The target was the tRNA-binding domain of the phenylalanine--tRNA ligase beta subunit from Rickettsia bellii.

Target sequence: AADLQKFEVAYIVSTKPHPSADKLKICEVETKNGNLQIVCGASNARAGIKVVLANIGVEIPNGKFKIKESNIRGEKSCGMLCSEEELFLASESEGIIELPEDAVVGEPFT

Starting antibody Fv, numbered sequentially along each chain: VH: QVQLVQSGAEVKKPGASVKVSCKAFGYTFTEHALHWVRQAPGQGLEWVGWIDPKDGETNYAQKFQGRVTMTRDTSISTAYMELSRLRSDDTAVYYCARPYRSYEFLYIWGQGTMVTVSS VL: DIQMTQSPSSVSASVGDRVTIACRASESINGSVNWYQQRPGKAPQLLIYAGYILLSGVPSRFSGSGSGTDFTLTINSLQPEDFATYYCQQNFSDRLTFGGGTKLEIK

Predicted structure:
């Protein structure tokens, strides 16, 4: 099983539309080390939810790639908000993981 | 496992249309864009466009505006690319490819569909 | 659209050689370049994304570098399995474009 402790519980403080792509959102995400800008294409990304963050340097368990700071259509993205599929928690999933309201921002994901 | 499986080879005459299918396996079809890329024999890769399976929104390369239509059927996790008014220089292998979410690098590729246009 | 100019169009090299392939964008693309390998009769496969990051499983002899408009793919200590055609591709704009390709032939 994947070592899920590498992933962090985070909180989406706000979102705004990506200036060049309506399907992308620019998210302000509260983390243990301050707020980060993260570009996300998941339809359920919105202010007020707790999410699972892969910080720069974290390898996605689905074996695809290691997270790095990237520039997505001209906007900086400093991490990735994970889905159940990416963490091998489900074979298929919709959108990014939404955690219960009592999840503690900044703690490792279970 | 994540996989894209395309329809078989097609032979068409100039002026006809062709519709290539791409069936997705192993992931939630509506959560990822699907791109189409073609390659004429002995030539390089040429991006045709993408479709968002969730709502059917498309974005086509300028060269193909007015001749290409991309659609999908979410009930069978299948995307389609139709190219009309075919001419001989449309002869190519047509690939579908899935990016990794919003990153737009083309990670998962179908096996390709050869479309031959000959008079 | 952003043009990607790739050079050389072909290169012939020996096993063990160091090979460099260049890709120039018609405008600054802020490192948003990806590199693909295509073996004869096969679909392209991603090697490098975001200019320099190797996909898991890609041998460390491959590297990417560059900034602004000028990008390179380098293969150190060329191996027999590396002969293929290589493509750069930008994903800075919403309309993707590829370089013309570089065919790498082993002497």
């Amino acid at each position: 099983a994947a070592d899920l402790q590498k992933f962090e519980v985070a909180y989406i403080v706000s979102t705004k539309p990506h200036p060049s792509a309506d399907k992308l959102k620019i998210c302000e995400v509260e983390t243990k080390n301050g707020n980060l800008q993260i570009v996300c294409g998941a339809s359920n990304a919105r202010a007020g939810i707790k999410v699972v963050l892969a910080n720069i340097g974290v390898e996605i368990p689905n074996g695809k790639f290691k997270i790095k700071e990237s520039n997505i259509r001209g906007e900086k993205s400093c991490g990735m908000l994970c889905s159940e599929e990416e963490l091998f928690l489900a074979s298929e999933s919709e959108g990014i993981i939404e955690l219960p309201e009592d999840a503690v921002v900044g703690e490792p994901f279970t | 496992q994540v996989q894209l499986v395309q329809s078989g080879a097609e032979v068409k005459k100039p002026g006809a249309s062709v519709k290539v299918s791409c069936k997705a396996f192993g992931y939630t079809f509506t959560e990822h864009a699907l791109h189409w890329v073609r390659q004429a024999p002995g030539q390089g890769l040429e991006w045709v466009g993408w479709i968002d399976p969730k709502d059917g929104e498309t974005n086509y390369a300028q060269k193909f505006q007015g001749r290409v239509t991309m659609t999908r059927d979410t009930s069978i996790s299948t995307a389609y690319m139709e190219l009309s008014r075919l001419r001989s220089d449309d002869t190519a292998v047509y690939y579908c490819a899935r990016p990794y979410r919003s990153y737009e690098f083309l990670y998962i590729w179908g096996q390709g569909t050869m479309v031959t246009v000959s008079s | 659209d952003i043009q990607m100019t790739q050079s050389p169009s072909s290169v012939s090299a020996s096993v063990g050689d160091r090979v460099t392939i260049a890709c120039r964008a018609s405008e600054s693309i802020n490192g948003s370049v990806n590199w693909y390998q295509q073996r004869p009769g096969k679909a392209p496969q991603l090697l490098i994304y975001a200019g320099y990051i190797l996909l898991s499983g890609v041998p460390s002899r491959f590297s990417g570098s560059g900034s602004g408009t000028d990008f390179t793919l380098t293969i150190n200590s060329l191996q027999p399995e590396d002969f293929a055609t290589y493509y750069c591709q930008q994903n800075f704009s919403d309309r993707l474009t590829f370089g013309g390709g570089t065919k790498l032939e082993i002497k």

All structures and binding effects here were predicted by computation, not measured in a lab.

With heavy-chain E57→D/Y100→F/R101→G, the target was predicted to be held more weakly than by the starting design, which remained the reference. D57 kept the salt bridge to target K23, and F100 still lay against target F65 and M80. Target E86, however, lost both its hydrogen bond from Y100 and its salt bridge from R101, and glycine offered no steady contact in return. Removing the arginine was a plausible cause, though this mutant did not isolate it.

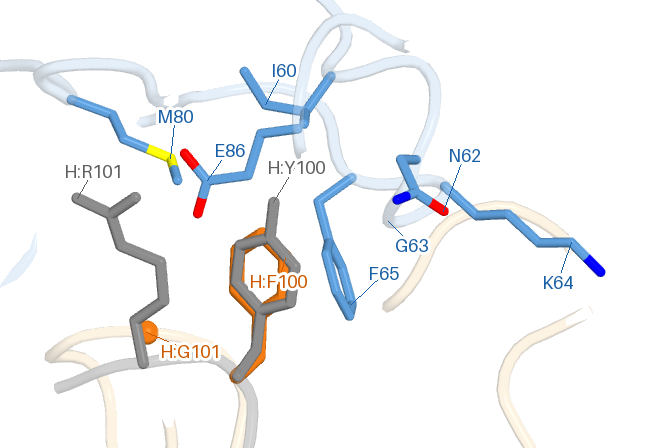
Heavy-chain Y100→F/R101→G near target F65, M80 and E86, with old side chains gray, new ones orange and target residues blue. Only one of the repeated predictions is pictured each time, with dashes for its possible hydrogen bonds; the text follows the consensus of the predictions, so the two can differ.

The pairing of heavy-chain Y103→F with light-chain L55→M underperformed the reference in predicted binding. Y103 had rested on target I72, while L55 had grazed target K64 and F65. Both swaps were conservative, but the mutant could not be placed reliably on the target, so there were no new contacts to explain the drop.

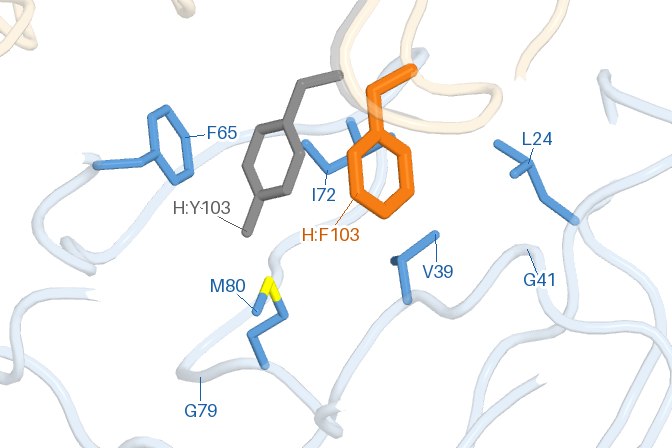
Heavy-chain Y103→F, with target F65, I72 and M80.

Next came heavy-chain E31→M with light-chain I53→G, which left modelled binding about the same. Methionine removed a negative charge from beside target E94 and leaned on target G95 instead of hydrogen-bonding to its backbone. G53 gave up most of the isoleucine's contact with target K68. Gains and losses may have cancelled, and neither swap was kept.

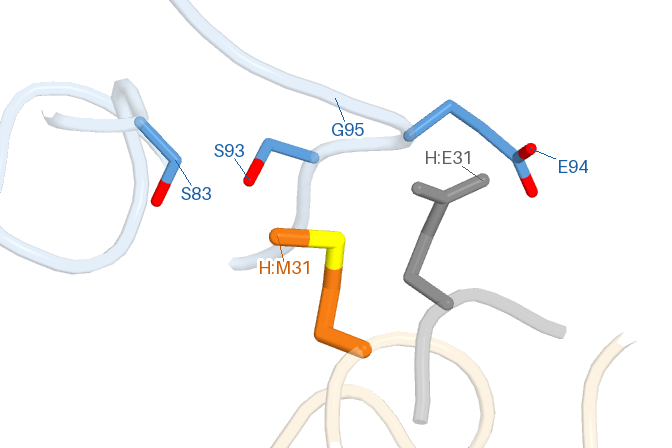
Heavy-chain E31→M, with target S93, E94 and G95.

Adopting heavy-chain D55→W/R101→K and light-chain Y49→E was expected to loosen the hold on the target greatly. In the reference, D55 and R101 formed salt bridges with target K23 and E86 respectively, and Y49 lay against target F65. With all these sites changed and no trustworthy model of the complex, I could not divide up the blame.

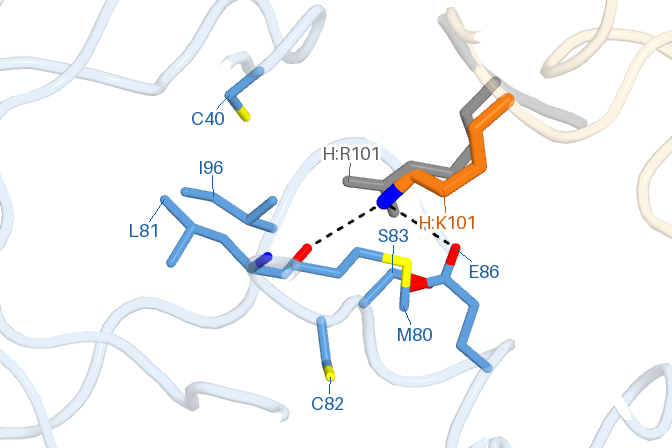
Heavy-chain R101→K, with target L81, S83 and E86.

Heavy-chain Y100→F alone outperformed the reference in the predictions and replaced it. The ring stayed on target F65 and M80 and reached G63, while losing the hydrogen bond to target E86. Next door, heavy-chain R101 settled against target G41 and A42, and heavy-chain S102 bonded to the G41 backbone. This largely nonpolar patch apparently suited a ring without a hydroxyl, which suggested that the first mutant had suffered from its other swaps.

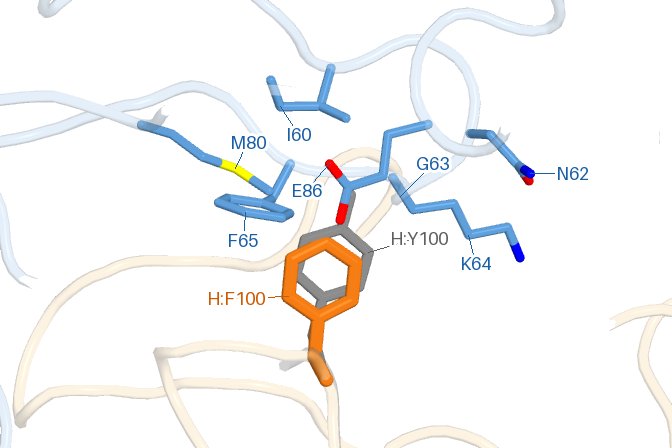
Heavy-chain Y100→F, with target G63, F65, M80 and E86.

Heavy-chain D55→W was examined by itself, and it sharply diminished predicted binding. The aspartate had paired with target K23, whereas the mutant had no dependable bound arrangement. A bulky aromatic probably fitted poorly at this charged site, and this swap could have been enough to sink the earlier mutant that contained it.

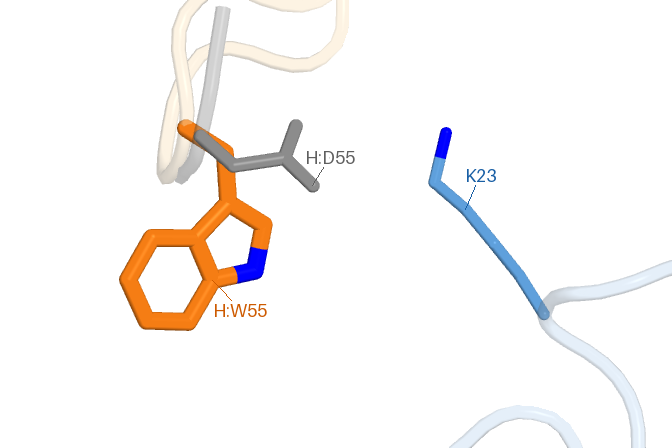
Heavy-chain D55→W, with target K23.

With light-chain Y52→K/D94→E, the target was predicted to be held about equally tightly, so the reference stayed. K52 lost the tyrosine's hydrogen bond to the backbone of target E69. E94 touched target R73 without the aspartate's salt bridge and came near the like-charged target D22. Neither lost bond seemed essential.

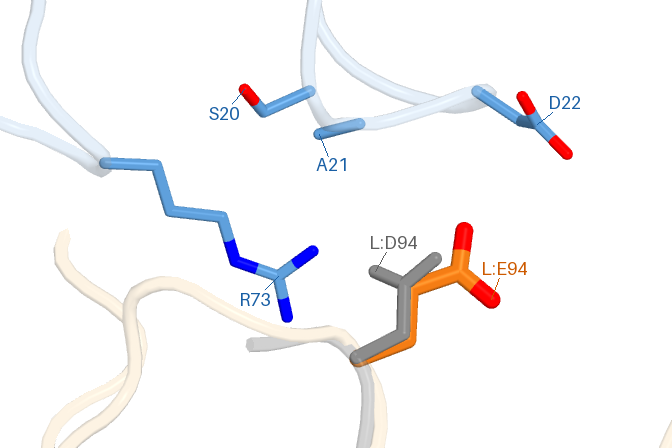
Light-chain D94→E, with target D22 and R73.

The set light-chain N30→L/G31→D/Y52→D beat the reference in computed binding and was carried forward. L30 traded a hydrogen bond to the backbone of target G74 for packing across N71 and G74. Where glycine had made no lasting contact, D31 formed a salt bridge with target K68 and hydrogen-bonded to both the side chain and backbone of N71. D52 let go of the target E69 backbone and also paired with K68. Placing acids around that lysine probably helped, although the credit belonged to the whole set.

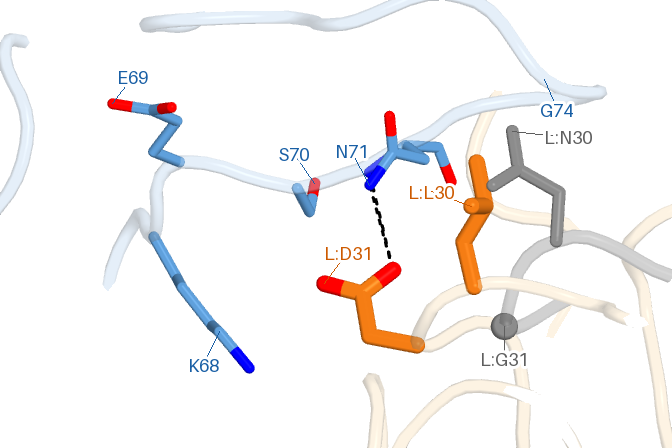
Light-chain N30→L/G31→D, with target K68, N71 and G74.

Heavy-chain F100→K was tried with light-chain F92→N/S93→W, and modelled binding fell steeply. Beforehand, F100 had sat against target F65, M80 and E86, F92 had covered target G74, and the S93 backbone had bonded to target R73. No convincing complex emerged afterwards. Burying a lysine beside F65 and M80 would likely be costly, but the light-chain swaps could also have contributed.

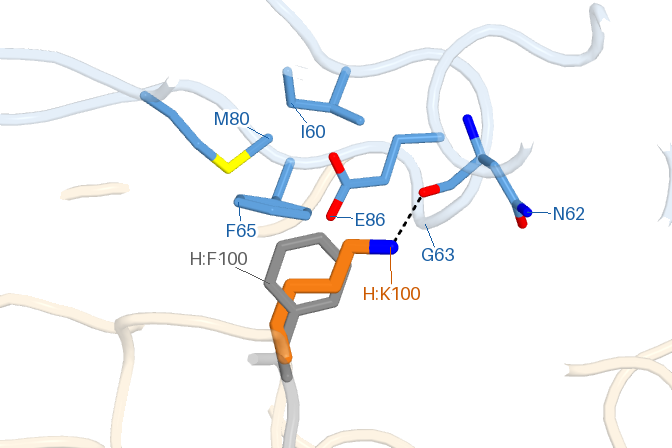
Heavy-chain F100→K, with target F65, M80 and E86.

Taking up heavy-chain D52→E and light-chain D94→E was expected to leave the grip much as it was, and both were set aside. E52 lost the salt bridge to target K23, while E94 made one with target R73, which D94 had only brushed in this reference. The longer acids may simply have exchanged one ion pair for another.

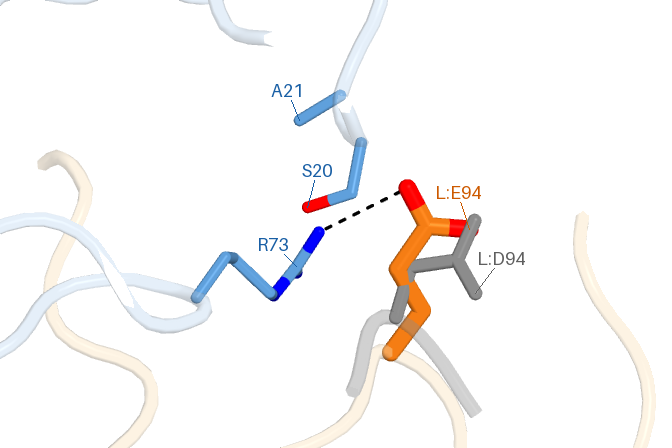
Light-chain D94→E, with target A21 and R73.

The combination of heavy-chain Y103→F and light-chain L55→M/S93→T came out ahead in predicted binding and became the reference. F103 kept target F65 and I72 and added M80. M55 shifted from target K64 to F65, and T93 lost the backbone hydrogen bond to target R73. Fuller coverage of the hydrophobic patch was a reasonable explanation. Yet the first two swaps had hurt earlier, so their value apparently depended on T93 or on the swaps adopted in between.

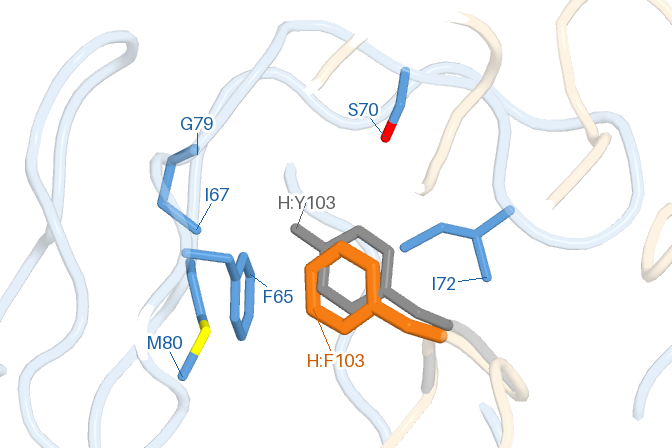
Heavy-chain Y103→F, with target F65, I72 and M80.

Heavy-chain D55→E was examined next, and computed binding was essentially unaffected, so aspartate stayed. Glutamate lost the salt bridge to target K23 and found no steady substitute. That bridge therefore looked dispensable, which pointed to tryptophan's bulk or nonpolar character as the earlier problem at this position.

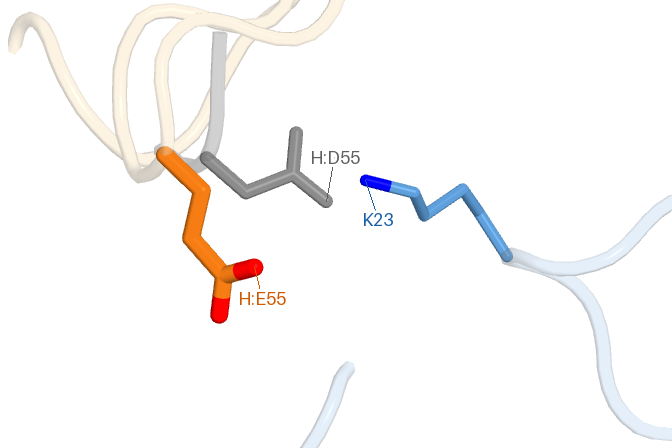
Heavy-chain D55→E, with target K23.

With heavy-chain T28→Y/R101→L and light-chain I53→Q, the target was predicted to be held far more weakly. Y28 replaced a hydrogen bond to the target S93 backbone with packing against S93 and E94, and Q53 still touched target K68. L101 lost both the salt bridge to target E86 and the hydrogen bond to the L81 backbone, and heavy-chain F103 came off target F65 and M80. I suspected the leucine most, since its side chain could make neither polar bond.

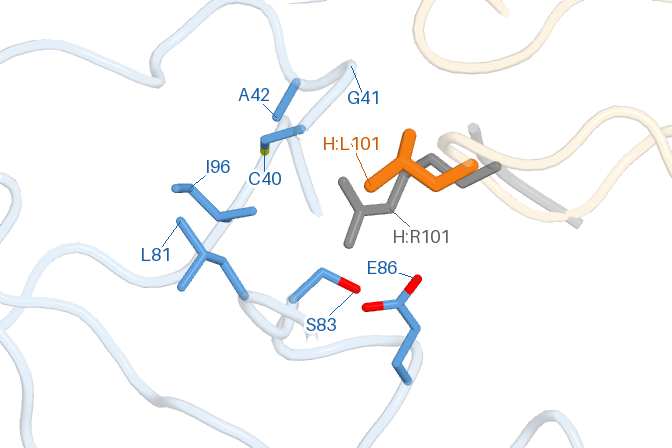
Heavy-chain R101→L, with target A42, L81 and E86.

Heavy-chain A33→I plus light-chain N91→D fell short of the reference in modelled binding. I33 gained a contact with target K23 that alanine had lacked, and D91 only skimmed target R73, as asparagine had. Meanwhile heavy-chain F103 lost target F65 and M80, and heavy-chain F105 lost F65. The new contact seemed poor compensation for a loosened aromatic cluster.

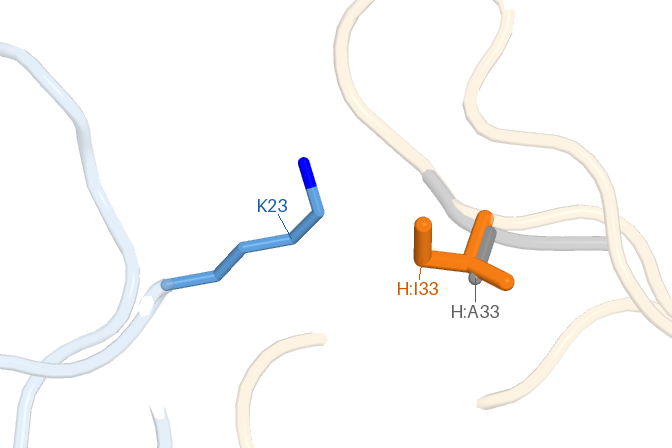
Heavy-chain A33→I, with target K23.

When heavy-chain R101→Q was tested alone, predicted binding was slightly diminished. Glutamine kept the hydrogen bond to the target L81 backbone, lay against M80 and E86, and replaced the E86 salt bridge with a hydrogen bond. The small penalty suggested that a long polar side chain could do most of the job, with the positive charge adding a little. Arginine stayed.

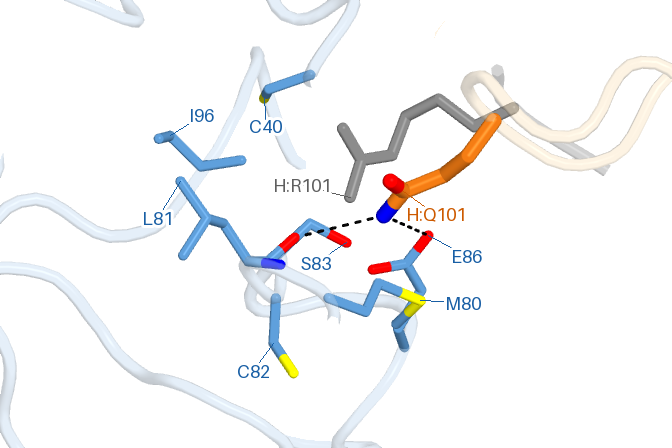
Heavy-chain R101→Q, with target M80, L81 and E86.

Adopting light-chain S56→Q was expected to give an equally tight hold, and the reference stood. Glutamine lost serine's hydrogen bonds to target E59 and the K64 backbone, but the packing and the backbone-to-backbone bond with K64 survived. The main chain may have mattered more here than the side chain.

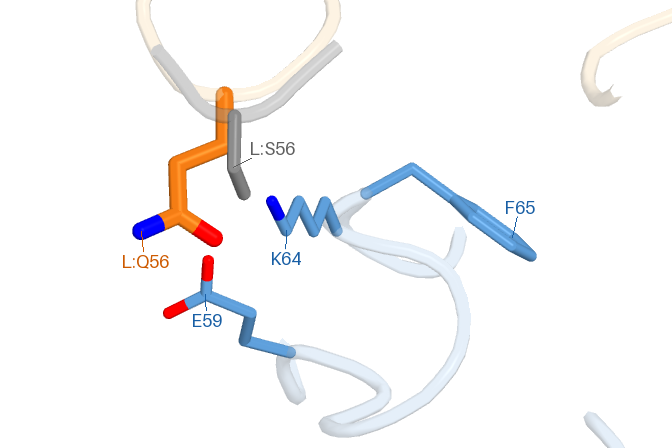
Light-chain S56→Q, with target E59, K64 and F65.

The set of heavy-chain G26→N/T28→Y and light-chain T93→E matched the reference in the predictions and was not kept. N26 and E93 stayed at the fringe of the interface, like the residues they replaced. Y28 spread over target E92, S93 and E94 in place of threonine's hydrogen bond to the S93 backbone. Its being tolerated here made it a less likely culprit in the earlier mutant with heavy-chain L101.

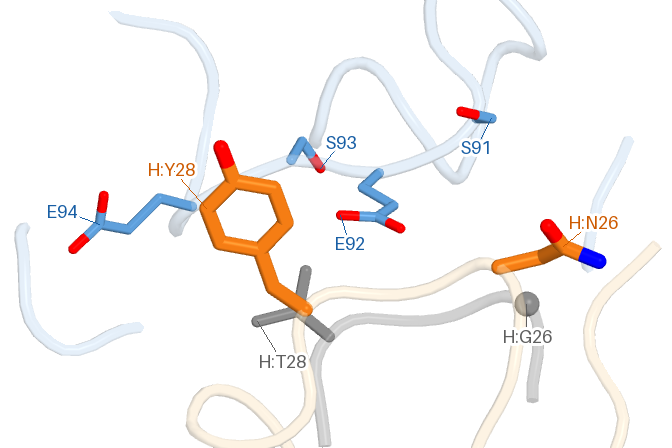
Heavy-chain G26→N/T28→Y, with target E92, S93 and E94.

Heavy-chain R101→P/Y107→P was examined with light-chain F92→A, and computed binding was greatly diminished. P101 lost the bonds to target L81 and E86, P107 touched target F65 instead of G63, and A92 no longer reached target G74. Heavy-chain F103 also left target F65. Beyond removing contacts, the prolines may have distorted CDR-H3 by restricting its backbone.

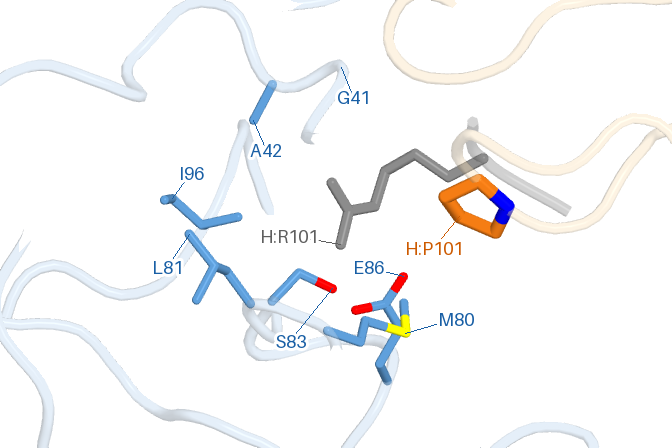
Heavy-chain R101→P, with target M80, L81 and E86.

With light-chain I53→G/R95→P, the target was predicted to be held far more tightly, and this mutant became the reference. G53 kept only a glancing contact with target K68, and position 95 made no steady contact before or after. Elsewhere, heavy-chain F103 reached target I67, and heavy-chain R101 gained target G41 and A42 while losing its bond to L81. These contacts did not explain so large a gain. Proline might have stiffened CDR-L3, or glycine made room around K68, but neither was tested alone, and G53 had earlier been part of a neutral mutant.

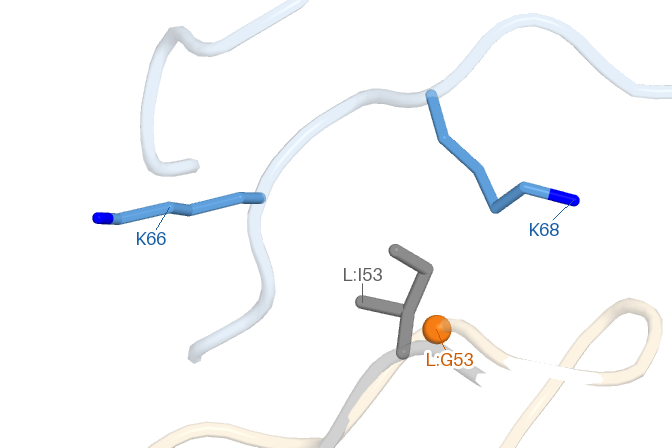
Light-chain I53→G, with target K66 and K68.

That was the best design overall, with a confidently modelled interface and far better predicted binding than the start. It carried heavy-chain Y100→F/Y103→F and light-chain N30→L/G31→D/Y52→D/I53→G/L55→M/S93→T/R95→P.

Final sequence: VH: QVQLVQSGAEVKKPGASVKVSCKAFGYTFTEHALHWVRQAPGQGLEWVGWIDPKDGETNYAQKFQGRVTMTRDTSISTAYMELSRLRSDDTAVYYCARPFRSFEFLYIWGQGTMVTVSS VL: DIQMTQSPSSVSASVGDRVTIACRASESILDSVNWYQQRPGKAPQLLIYAGDGLMSGVPSRFSGSGSGTDFTLTINSLQPEDFATYYCQQNFTDPLTFGGGTKLEIK

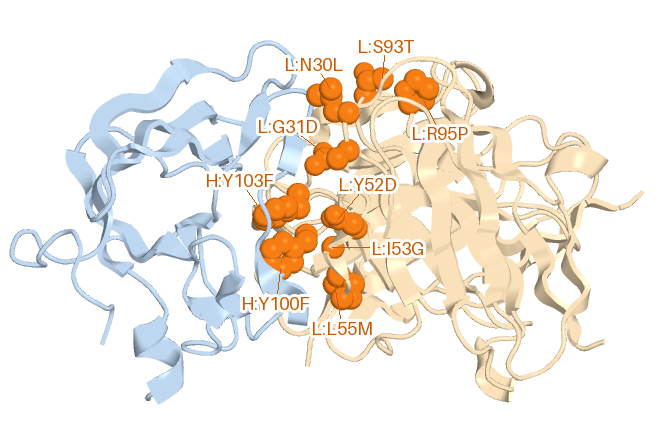
The final complex, with the target pale blue, the binder pale orange and side chains that differ from the start as orange spheres.

Overall, the predictions favored a nonpolar cover over target F65, I67, I72 and M80, supplied by heavy-chain F100, F103 and F105 with light-chain Y49 and M55. Only phenylalanine at heavy-chain 100 was shown to help as a lone swap. Beside it, they favored a long polar residue at heavy-chain 101, preferably arginine, to meet target E86.

Around that core, they favored acids facing the target's basic residues: light-chain D31 and D52 at K68, heavy-chain D52, D55 and E57 at K23, and heavy-chain E104 and light-chain D94 at R73. Light-chain L30 against target N71 and G74, and light-chain G53 and P95 as a pair, also belonged to the favored pattern. Heavy-chain 28 and light-chain 56 tolerated change.

The clearest thing to avoid was tryptophan at heavy-chain 55. On the less direct evidence of combined swaps, the predictions also disfavored lysine at heavy-chain 100, glycine, leucine or proline at heavy-chain 101, and changes that pulled the CDR-H3 rings away from target F65 and M80.